# Fitting a nanobody to the strands of Prp

A tyrosine on a β-strand of the ribosomal processing cysteine protease Prp meets three parts of the starting nanobody at once: the framework, CDR2 and CDR3. Around it lie small and greasy side chains, bordered by arginines and glutamates.

The target sequence: MIRAVFGRDRVTVMGHAGYAPKGQDIVCAAASALVFALIGSLRQEENLREVVIRPGYVTAAAKGPCRAELELVRCGLAQLAAQYPQCVEVEGNCR

The starting nanobody: DVQLVESGGGLVQPGGSLRLSCAASESTFSRYLVAWYRQGPGEQRELVAVISAKGSTWYADSVKGRFTISRDNAKNMVYLLMSNLRPEDTAVYYCNREGEEPWGQGTQVTVSS

Backbone model:
């Protein structure tokens, strides 16, 4: 199960989807793409305060306002959770 | 703005156990993801374990299977049960709302053979 935890200026994503073997897990790939798109956007805007990446764990935190970017990512992960409810769960909000 | 207070550290022999406590003064603590970090002599602070408001957990590979993070939201407490301790676990341990300032004083854990 991937668990995505949202806060006002950050997201933390932990676990693994368990949809398919490593290298074939389209659910893990989709979740990763959303998180790394957020990291890339925050970095490009010089708004990335912190990134922590560990096996089965990633956090991205912004320096300042990023609600639109976080809501976009939360929307994408919520759609994955709706499609694959045993693989993805979303916790918290961006407020 | 929220200060977390670490306690429960001490001197222990290899193979021993300790339970660290993380206490918060505010009633909204139950809504936060909380992490334990540690910093050994001359090292950078490293992430050890994480627990979400709903109880989802993550552990660093170096402690997986030996450490257990838990929370008691009624008491505004998060705990780190450390078992089968090794000398390399010697560090100052901090609890925090995942990298948020300010950091507490930490609690020293020393594993001495």
């Amino acid at each position: 199960m991937i668990r995505a935890v949202f806060g006002r200026d950050r997201v933390t994503v932990m676990g693994h989807a368990g949809y398919a073997p490593k290298g074939q897990d389209i659910v893990c790939a989709a979740a990763s793409a959303l998180v790394f798109a957020l990291i890339g956007s925050l970095r490009q805007e010089e708004n990335l305060r912190e990134v922590v990446i560990r096996p089965g764990y990633v956090t991205a935190a912004a320096k300042g306002p990023c609600r639109a970017e976080l809501e976009l990512v939360r929307c994408g992960l919520a759609q994955l959770a709706a499609q694959y409810p045993q693989c993805v769960e979303v916790e918290g909000n961006c407020r | 703005d929220v200060q977390l207070v670490e306690s429960g550290g001490g001197l222990v022999q290899p193979g021993g156990s300790l339970r660290l406590s993380c206490a918060a003064s505010e009633s909204t603590f139950s809504r936060y993801l909380v992490a334990w970090y540690r910093q050994g002599p001359g090292e950078q602070r490293e992430l050890v374990a994480v627990i979400s408001a709903k109880g989802s957990t993550w552990y660093a590979d170096s402690v997986k299977g030996r450490f257990t993070i838990s929370r008691d939201n009624a008491k505004n407490m998060v705990y780190l049960l450390m078992s089968n301790l090794r000398p390399e676990d010697t560090a100052v341990y901090y609890c925090n709302r995942e990298g948020e300032e300010p950091w507490g004083q930490g609690t020293q854990v020393t594993v001495s053979s």

Numbering runs sequentially along each chain, with no antibody scheme. Every structure and binding effect here is a computed estimate, and none has been measured.

The tyrosine is the target's Y57, contacted by the binder's L47, V50, W58 and E98. On one side, CDR2 reaches the target's R3 and E91. On the other, CDR3 pairs with its R10 and R49. Each design below is compared with the incumbent, the best design so far, and every substitution is in the binder.

## The charged edges

Does the K54R+E98D variant gain or lose affinity for the target? It is predicted to lose affinity. In CDR2, the arginine keeps the lysine's contacts with the target's E91, adding a salt bridge to E89 and a hydrogen bond to the V90 backbone. In CDR3, aspartate still pairs with the target's R10 but loses glutamate's hydrogen bonds to T12, Y57 and T59, probably because it is a carbon shorter. The binder's E100 also lets go of the target's R49.

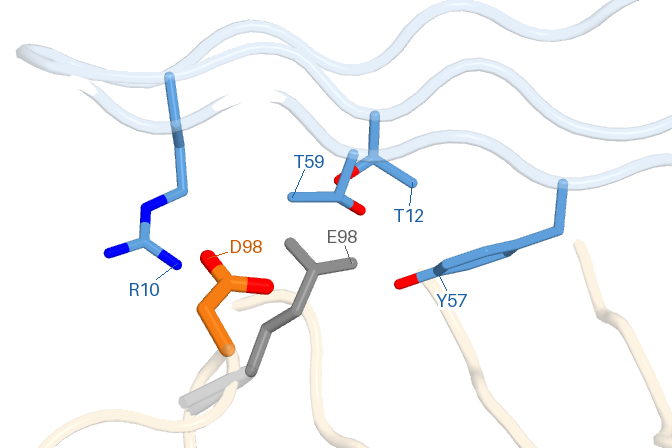
E98D beside the target's R10, T12, Y57 and T59, with the old side chain gray, the new one orange and target residues blue. Each close-up shows one of several predicted models, with close polar atoms joined by dashes; a bond that most other predictions lack is treated as absent in the text.

Would S56L+E100K strengthen the binder's grip? No, the predicted grip is far weaker, and the model cannot place the binder reliably. S56 in CDR2 had hydrogen bonded to the target's R3, which a leucine side chain cannot do. E100 had formed salt bridges with the target's R10 and R49, which should repel a lysine. Either change could be responsible.

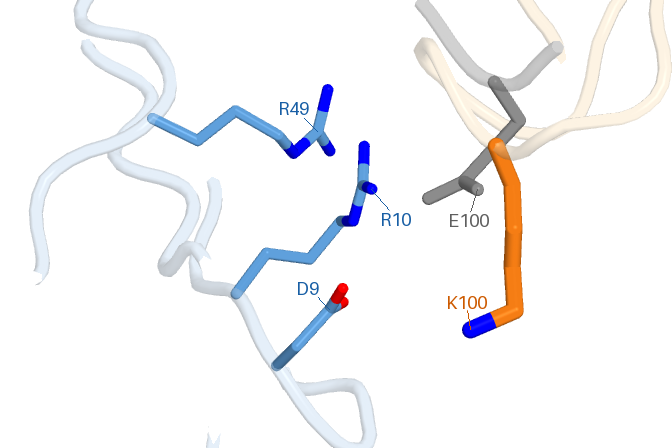
E100K with the target's D9, R10 and R49.

## The tyrosine and the CDR2 face

In what direction, if any, would V50D move binding? Sharply downward in the prediction, with no trustworthy docking left. The binder's V50, at the base of CDR2, rests against the target's Y57. Aspartate puts a charge into that nonpolar contact, where shedding its water is probably costly.

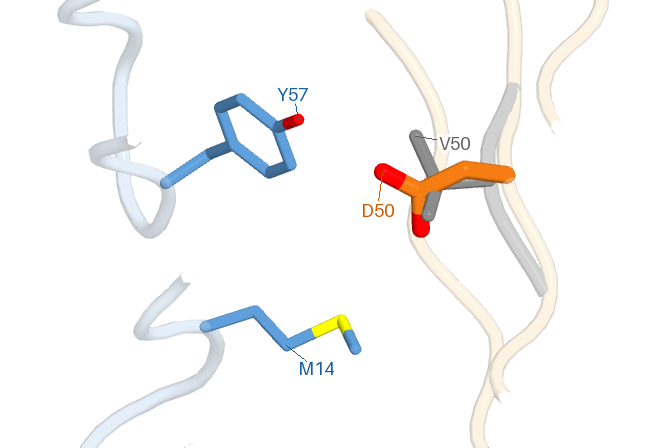
V50D, laid onto the earlier design's pose, with the target's M14 and Y57.

If K54R+W58G is introduced, is binding predicted to drop? Yes, steeply, and the binding mode becomes uncertain. The binder's W58 in CDR2 had covered the target's M14, R54 and Y57 and hydrogen bonded to its P55 backbone. Glycine has no side chain to do any of this. Since K54R has already appeared in a well-defined complex, the missing tryptophan is the likelier cause.

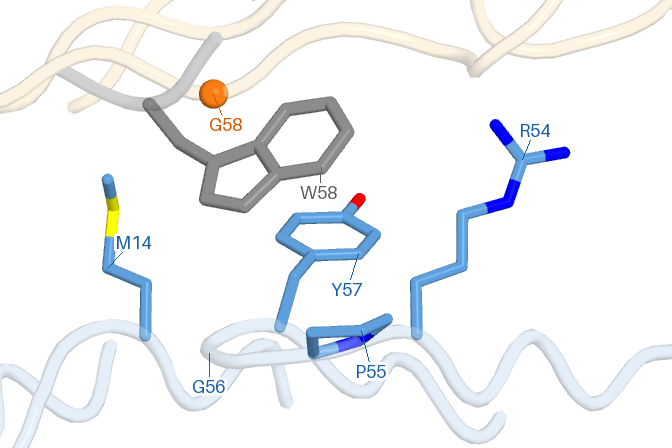
W58G with the target's M14, R54, P55, G56 and Y57.

Is K54R+G99N a gain-of-affinity pair? Yes, predicted affinity improves. The binder's R54 again retains its hold on the target's E91 and adds a salt bridge to E89. In CDR3, G99 only grazed the target's R49 and E50, whereas asparagine lies against E50 and hydrogen bonds to it. The binder's E98 also settles against the target's R10 and eases away from T59. Both substitutions add plausible polar contacts, so they share the credit and are carried forward in the new incumbent.

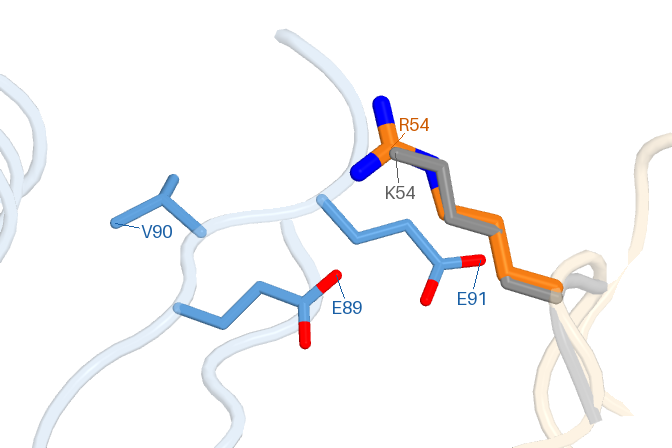
K54R with the target's E89, V90 and E91.

## CDR1 and the CDR2 turn

Does L33W+T57I gain or lose affinity? It loses a great deal in the model, which no longer settles on a complex. L33 in CDR1 had fitted against the target's V5 and T12, and tryptophan may be too large for that space. The binder's T57 in CDR2 had only brushed the target's M14, so it had little contact to lose.

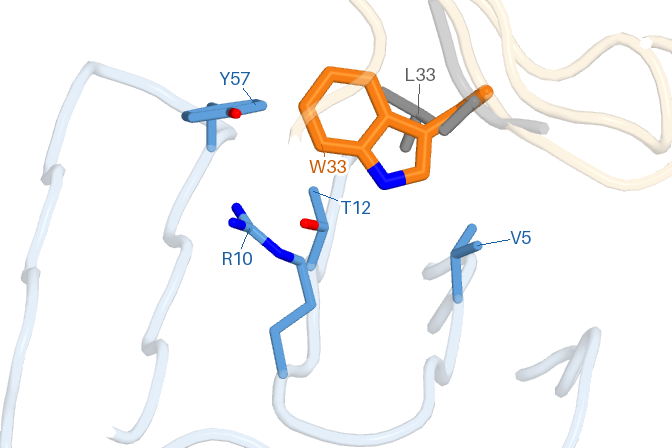
L33W, laid onto the earlier design's pose, with the target's V5, R10, T12 and Y57.

Would A53V+S56N tighten the grip? No, it is expected to loosen greatly, and the binder's placement is unreliable. A53 had hydrogen bonded to the target's E91 through its backbone, while S56 had bonded to the target's R3. Both replacements are larger and might crowd the CDR2 turn, though their effects cannot be separated.

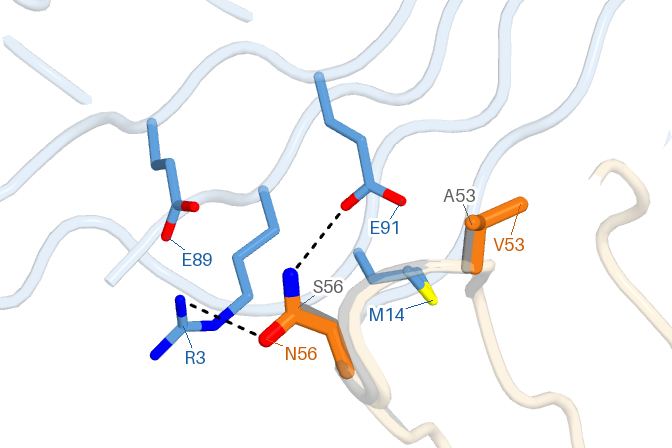
A53V and S56N with the target's R3, M14, E89 and E91.

Which way, if any, would S56A+T57I move binding? Upward, according to the prediction. Alanine gives up serine's hydrogen bond to the target's R3 but still lies against it, and isoleucine skims the target's M14 much as threonine did. These contacts do not explain the gain. The pair joins the incumbent, and this tolerance of T57I points to L33W as the trouble in the earlier pairing.

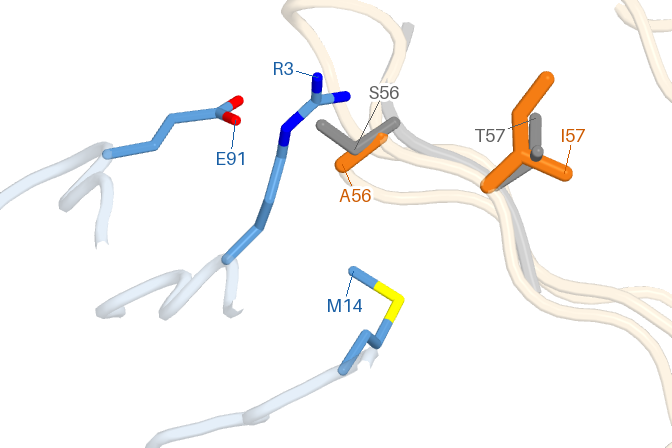
S56A and T57I with the target's R3, M14 and E91.

## The CDR3 loop

With E101G introduced, is binding predicted to drop? No, it is predicted to rise. Neither glutamate nor glycine makes lasting contact with the target here. Nearby, the binder's E100 now leans on the target's R10, while the binder's N99 lies less closely against the target's E50. The effect seems indirect, perhaps from a more flexible loop or less crowding of negative charge. E101G is carried forward into the incumbent.

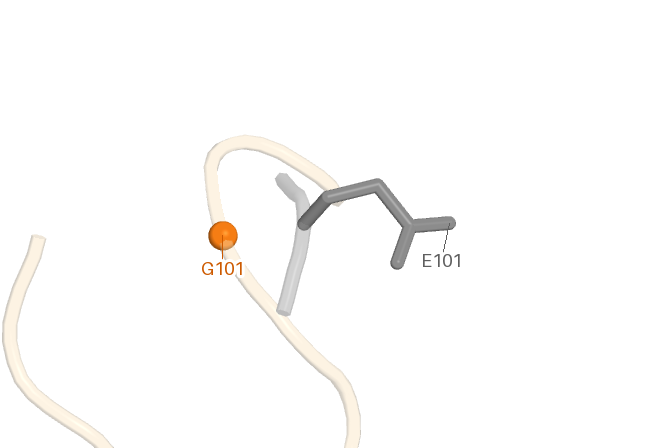
E101G, with no target residue close enough to be drawn.

## Across the central strands

Is G55D+A56P a gain-of-affinity pair? No, it greatly reduces computed affinity and leaves the docking in doubt. G55 had sat at the fringe of the target's R3, with A56 directly against it. Aspartate might seem a good partner for arginine, but turns often rely on backbone angles that favor glycine, and proline restricts the backbone further. A distorted CDR2 is one possible explanation.

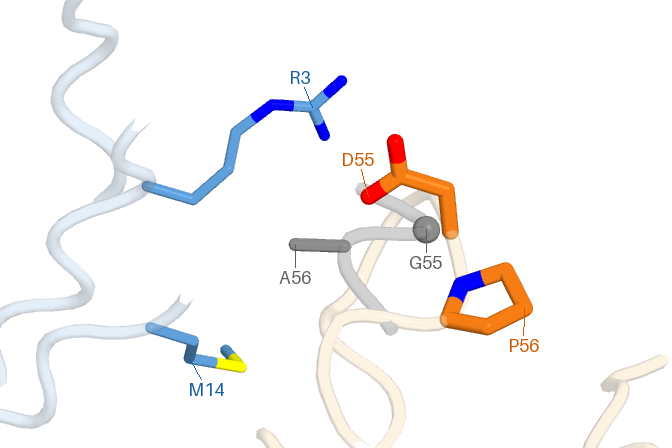
G55D and A56P, laid onto the earlier design's pose, with the target's R3 and M14.

Does L33F+S52N gain or lose affinity? The prediction is a heavy loss, with no dependable binding mode. Phenylalanine puts a rigid ring where leucine met the target's V5 and T12. Asparagine replaces the small CDR2 serine that hydrogen bonded to the target's E91. It can donate such a bond too, but may not fit the same geometry.

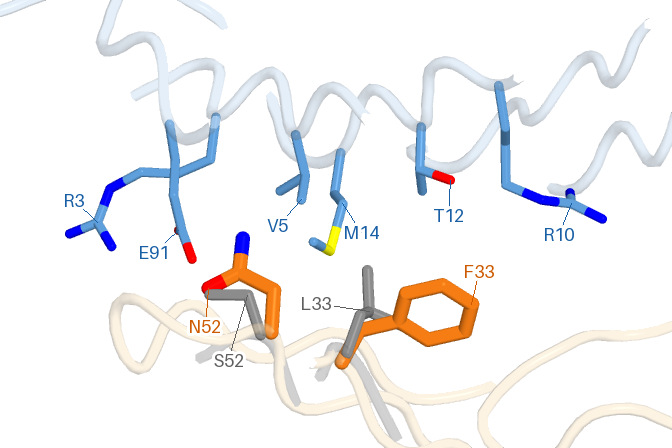
L33F and S52N, laid onto the earlier design's pose, with the target's R3, V5, R10, T12, M14 and E91.

Would W58N+E98L strengthen binding? No, modelled binding weakens drastically, and no clear complex emerges. Asparagine cannot match the broad surface that W58 spreads over the target's M14, R54 and Y57. Leucine cannot make the hydrogen bonds that E98 offers the target's T12 and Y57. The design thus disturbs both polar and nonpolar contacts with the tyrosine.

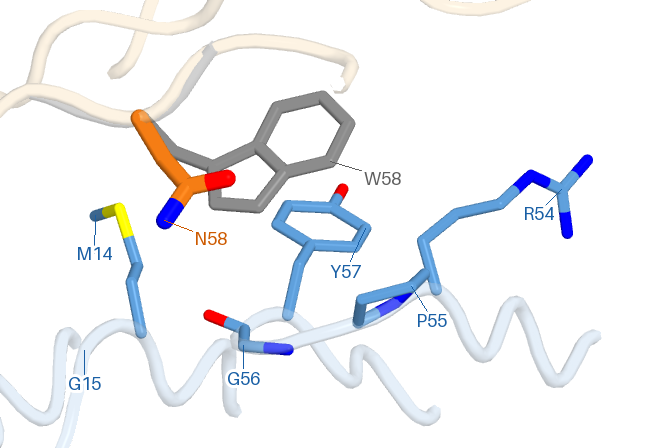
W58N, laid onto the earlier design's pose, with the target's M14, G15, R54, P55, G56 and Y57.

In what direction, if any, would V50Y+E100W move binding? Far downward in the model, which is unsure where the binder sits. In the incumbent, V50 nestles against the target's M14 as well as Y57, probably leaving little room for a ring. Tryptophan at 100 removes a like-charge approach to the target's D9, but also forfeits the salt bridges to R10 and R49.

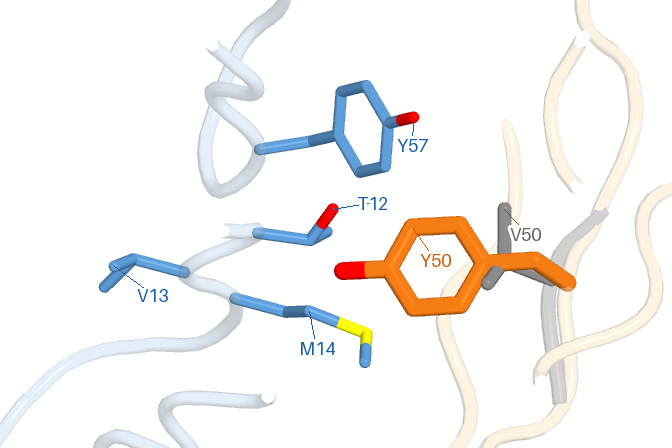
V50Y, laid onto the earlier design's pose, with the target's T12, V13, M14 and Y57.

Suppose S52Y+G55Q is introduced: is binding predicted to drop? Yes, severely, and the complex is poorly defined. Tyrosine keeps a hydroxyl but carries it much farther out than the serine that bonded to the target's E91. Glutamine replaces the glycine near the target's R3, which could strain the turn.

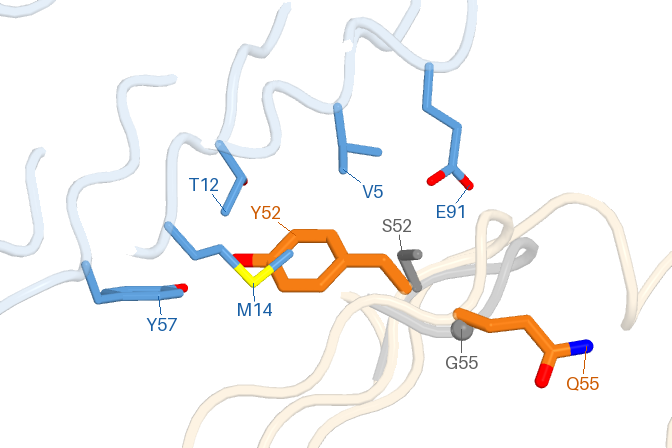
S52Y and G55Q, laid onto the earlier design's pose, with the target's V5, T12, M14, Y57 and E91.

Is L33V a gain-of-affinity substitution? No, predicted affinity is essentially unchanged, and the incumbent keeps its leucine. Valine still meets the target's V5 but no longer reaches T12. That contact with T12 appears dispensable, and a smaller aliphatic side chain seems to serve about as well.

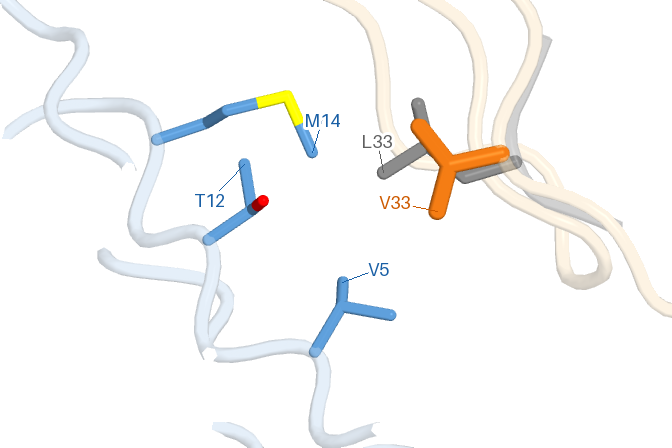
L33V with the target's V5, T12 and M14.

## The periphery of the site

Does A56S+N99G gain or lose affinity? It is predicted to lose a lot. Both positions return to their starting residues. Serine touches the target's R3 without recovering its original hydrogen bond, and glycine loses asparagine's bond to the target's E50. The binder's V50 also slips off the target's M14, although E98 regains a hydrogen bond to the target's T59. The result suggests that A56, N99 or both matter.

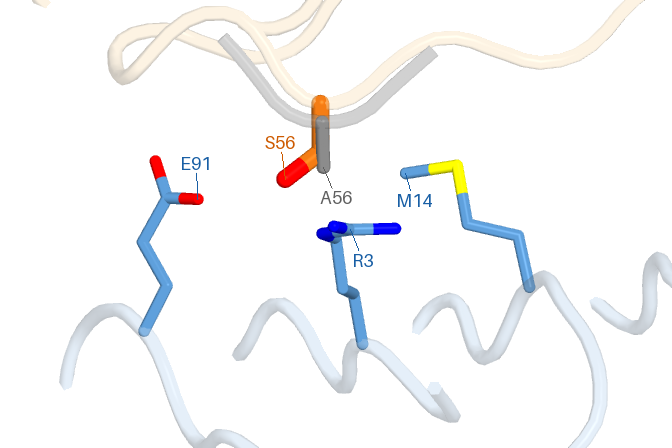
A56S with the target's R3, M14 and E91.

Would I57M strengthen the grip? No, computed binding stays roughly where it was, and the incumbent stands. Like isoleucine, methionine makes only glancing contact with the target's M14, which may be why the position tolerates a different shape.

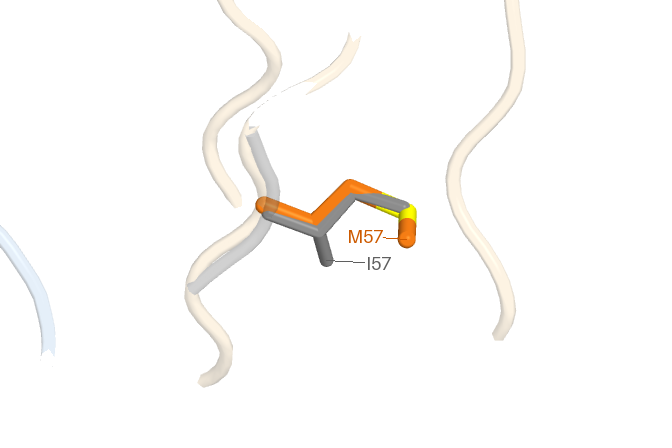
I57M, with no target residue close enough to be drawn.

Which way, if any, would L33H+A56Y move binding? Steeply downward in the prediction, with no credible placement of the binder. Histidine brings a polar ring to leucine's spot on the target's V5 and T12. Tyrosine adds considerable bulk where alanine lay against the target's R3. Crowding at either position could account for the loss.

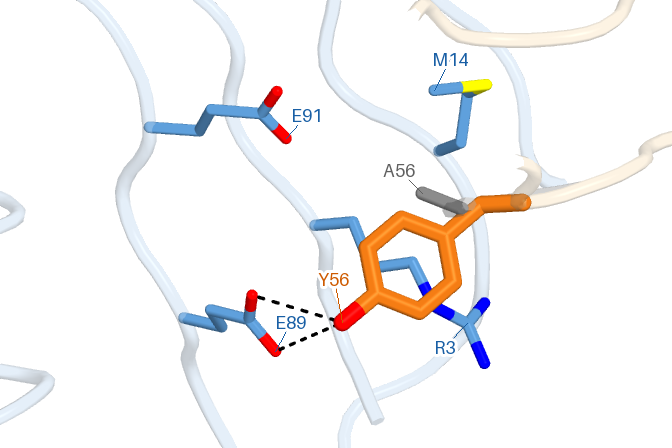
A56Y with the target's R3, M14, E89 and E91.

## What Prp wants from a binder

The best design overall carries K54R+S56A+T57I+G99N+E101G. It is predicted to bind far better than the starting nanobody, through a confidently modelled interface.

Its sequence: DVQLVESGGGLVQPGGSLRLSCAASESTFSRYLVAWYRQGPGEQRELVAVISARGAIWYADSVKGRFTISRDNAKNMVYLLMSNLRPEDTAVYYCNRENEGPWGQGTQVTVSS

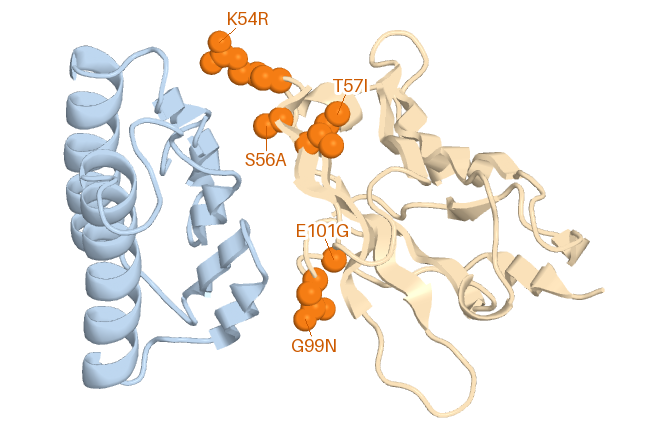
The whole final complex, with the target pale blue, the binder pale orange and side chains that differ from the start as orange spheres.

At the center, the predictions favor nonpolar cover for the target's Y57 and M14, supplied by the binder's compact V50 and broad W58, with framework L47 also against the tyrosine. Binder position 33 suits a modest aliphatic side chain, leucine or valine, facing the target's V5.

At the edges, they favor polar partners of suitable reach. The binder's S52 and the backbones at 53 and 54 hold the target's E91, while arginine at 54 reaches E89. In CDR3, glutamate at 98 bonds to the target's T12 and Y57, asparagine at 99 to E50, and glutamate at 100 to R10 and R49. They also favor a small CDR2 turn, with G55 and A56, and glycine over glutamate at 101. Binder position 57 accepts isoleucine or methionine.

The clearest thing to avoid is a negative charge at binder position 50. Predicted binding also falls in designs that put rings at 33 or 50, enlarge 52, 53, 55 or 56, shrink W58, or replace E98 or E100. Those substitutions all came in pairs, so each is a weaker warning on its own.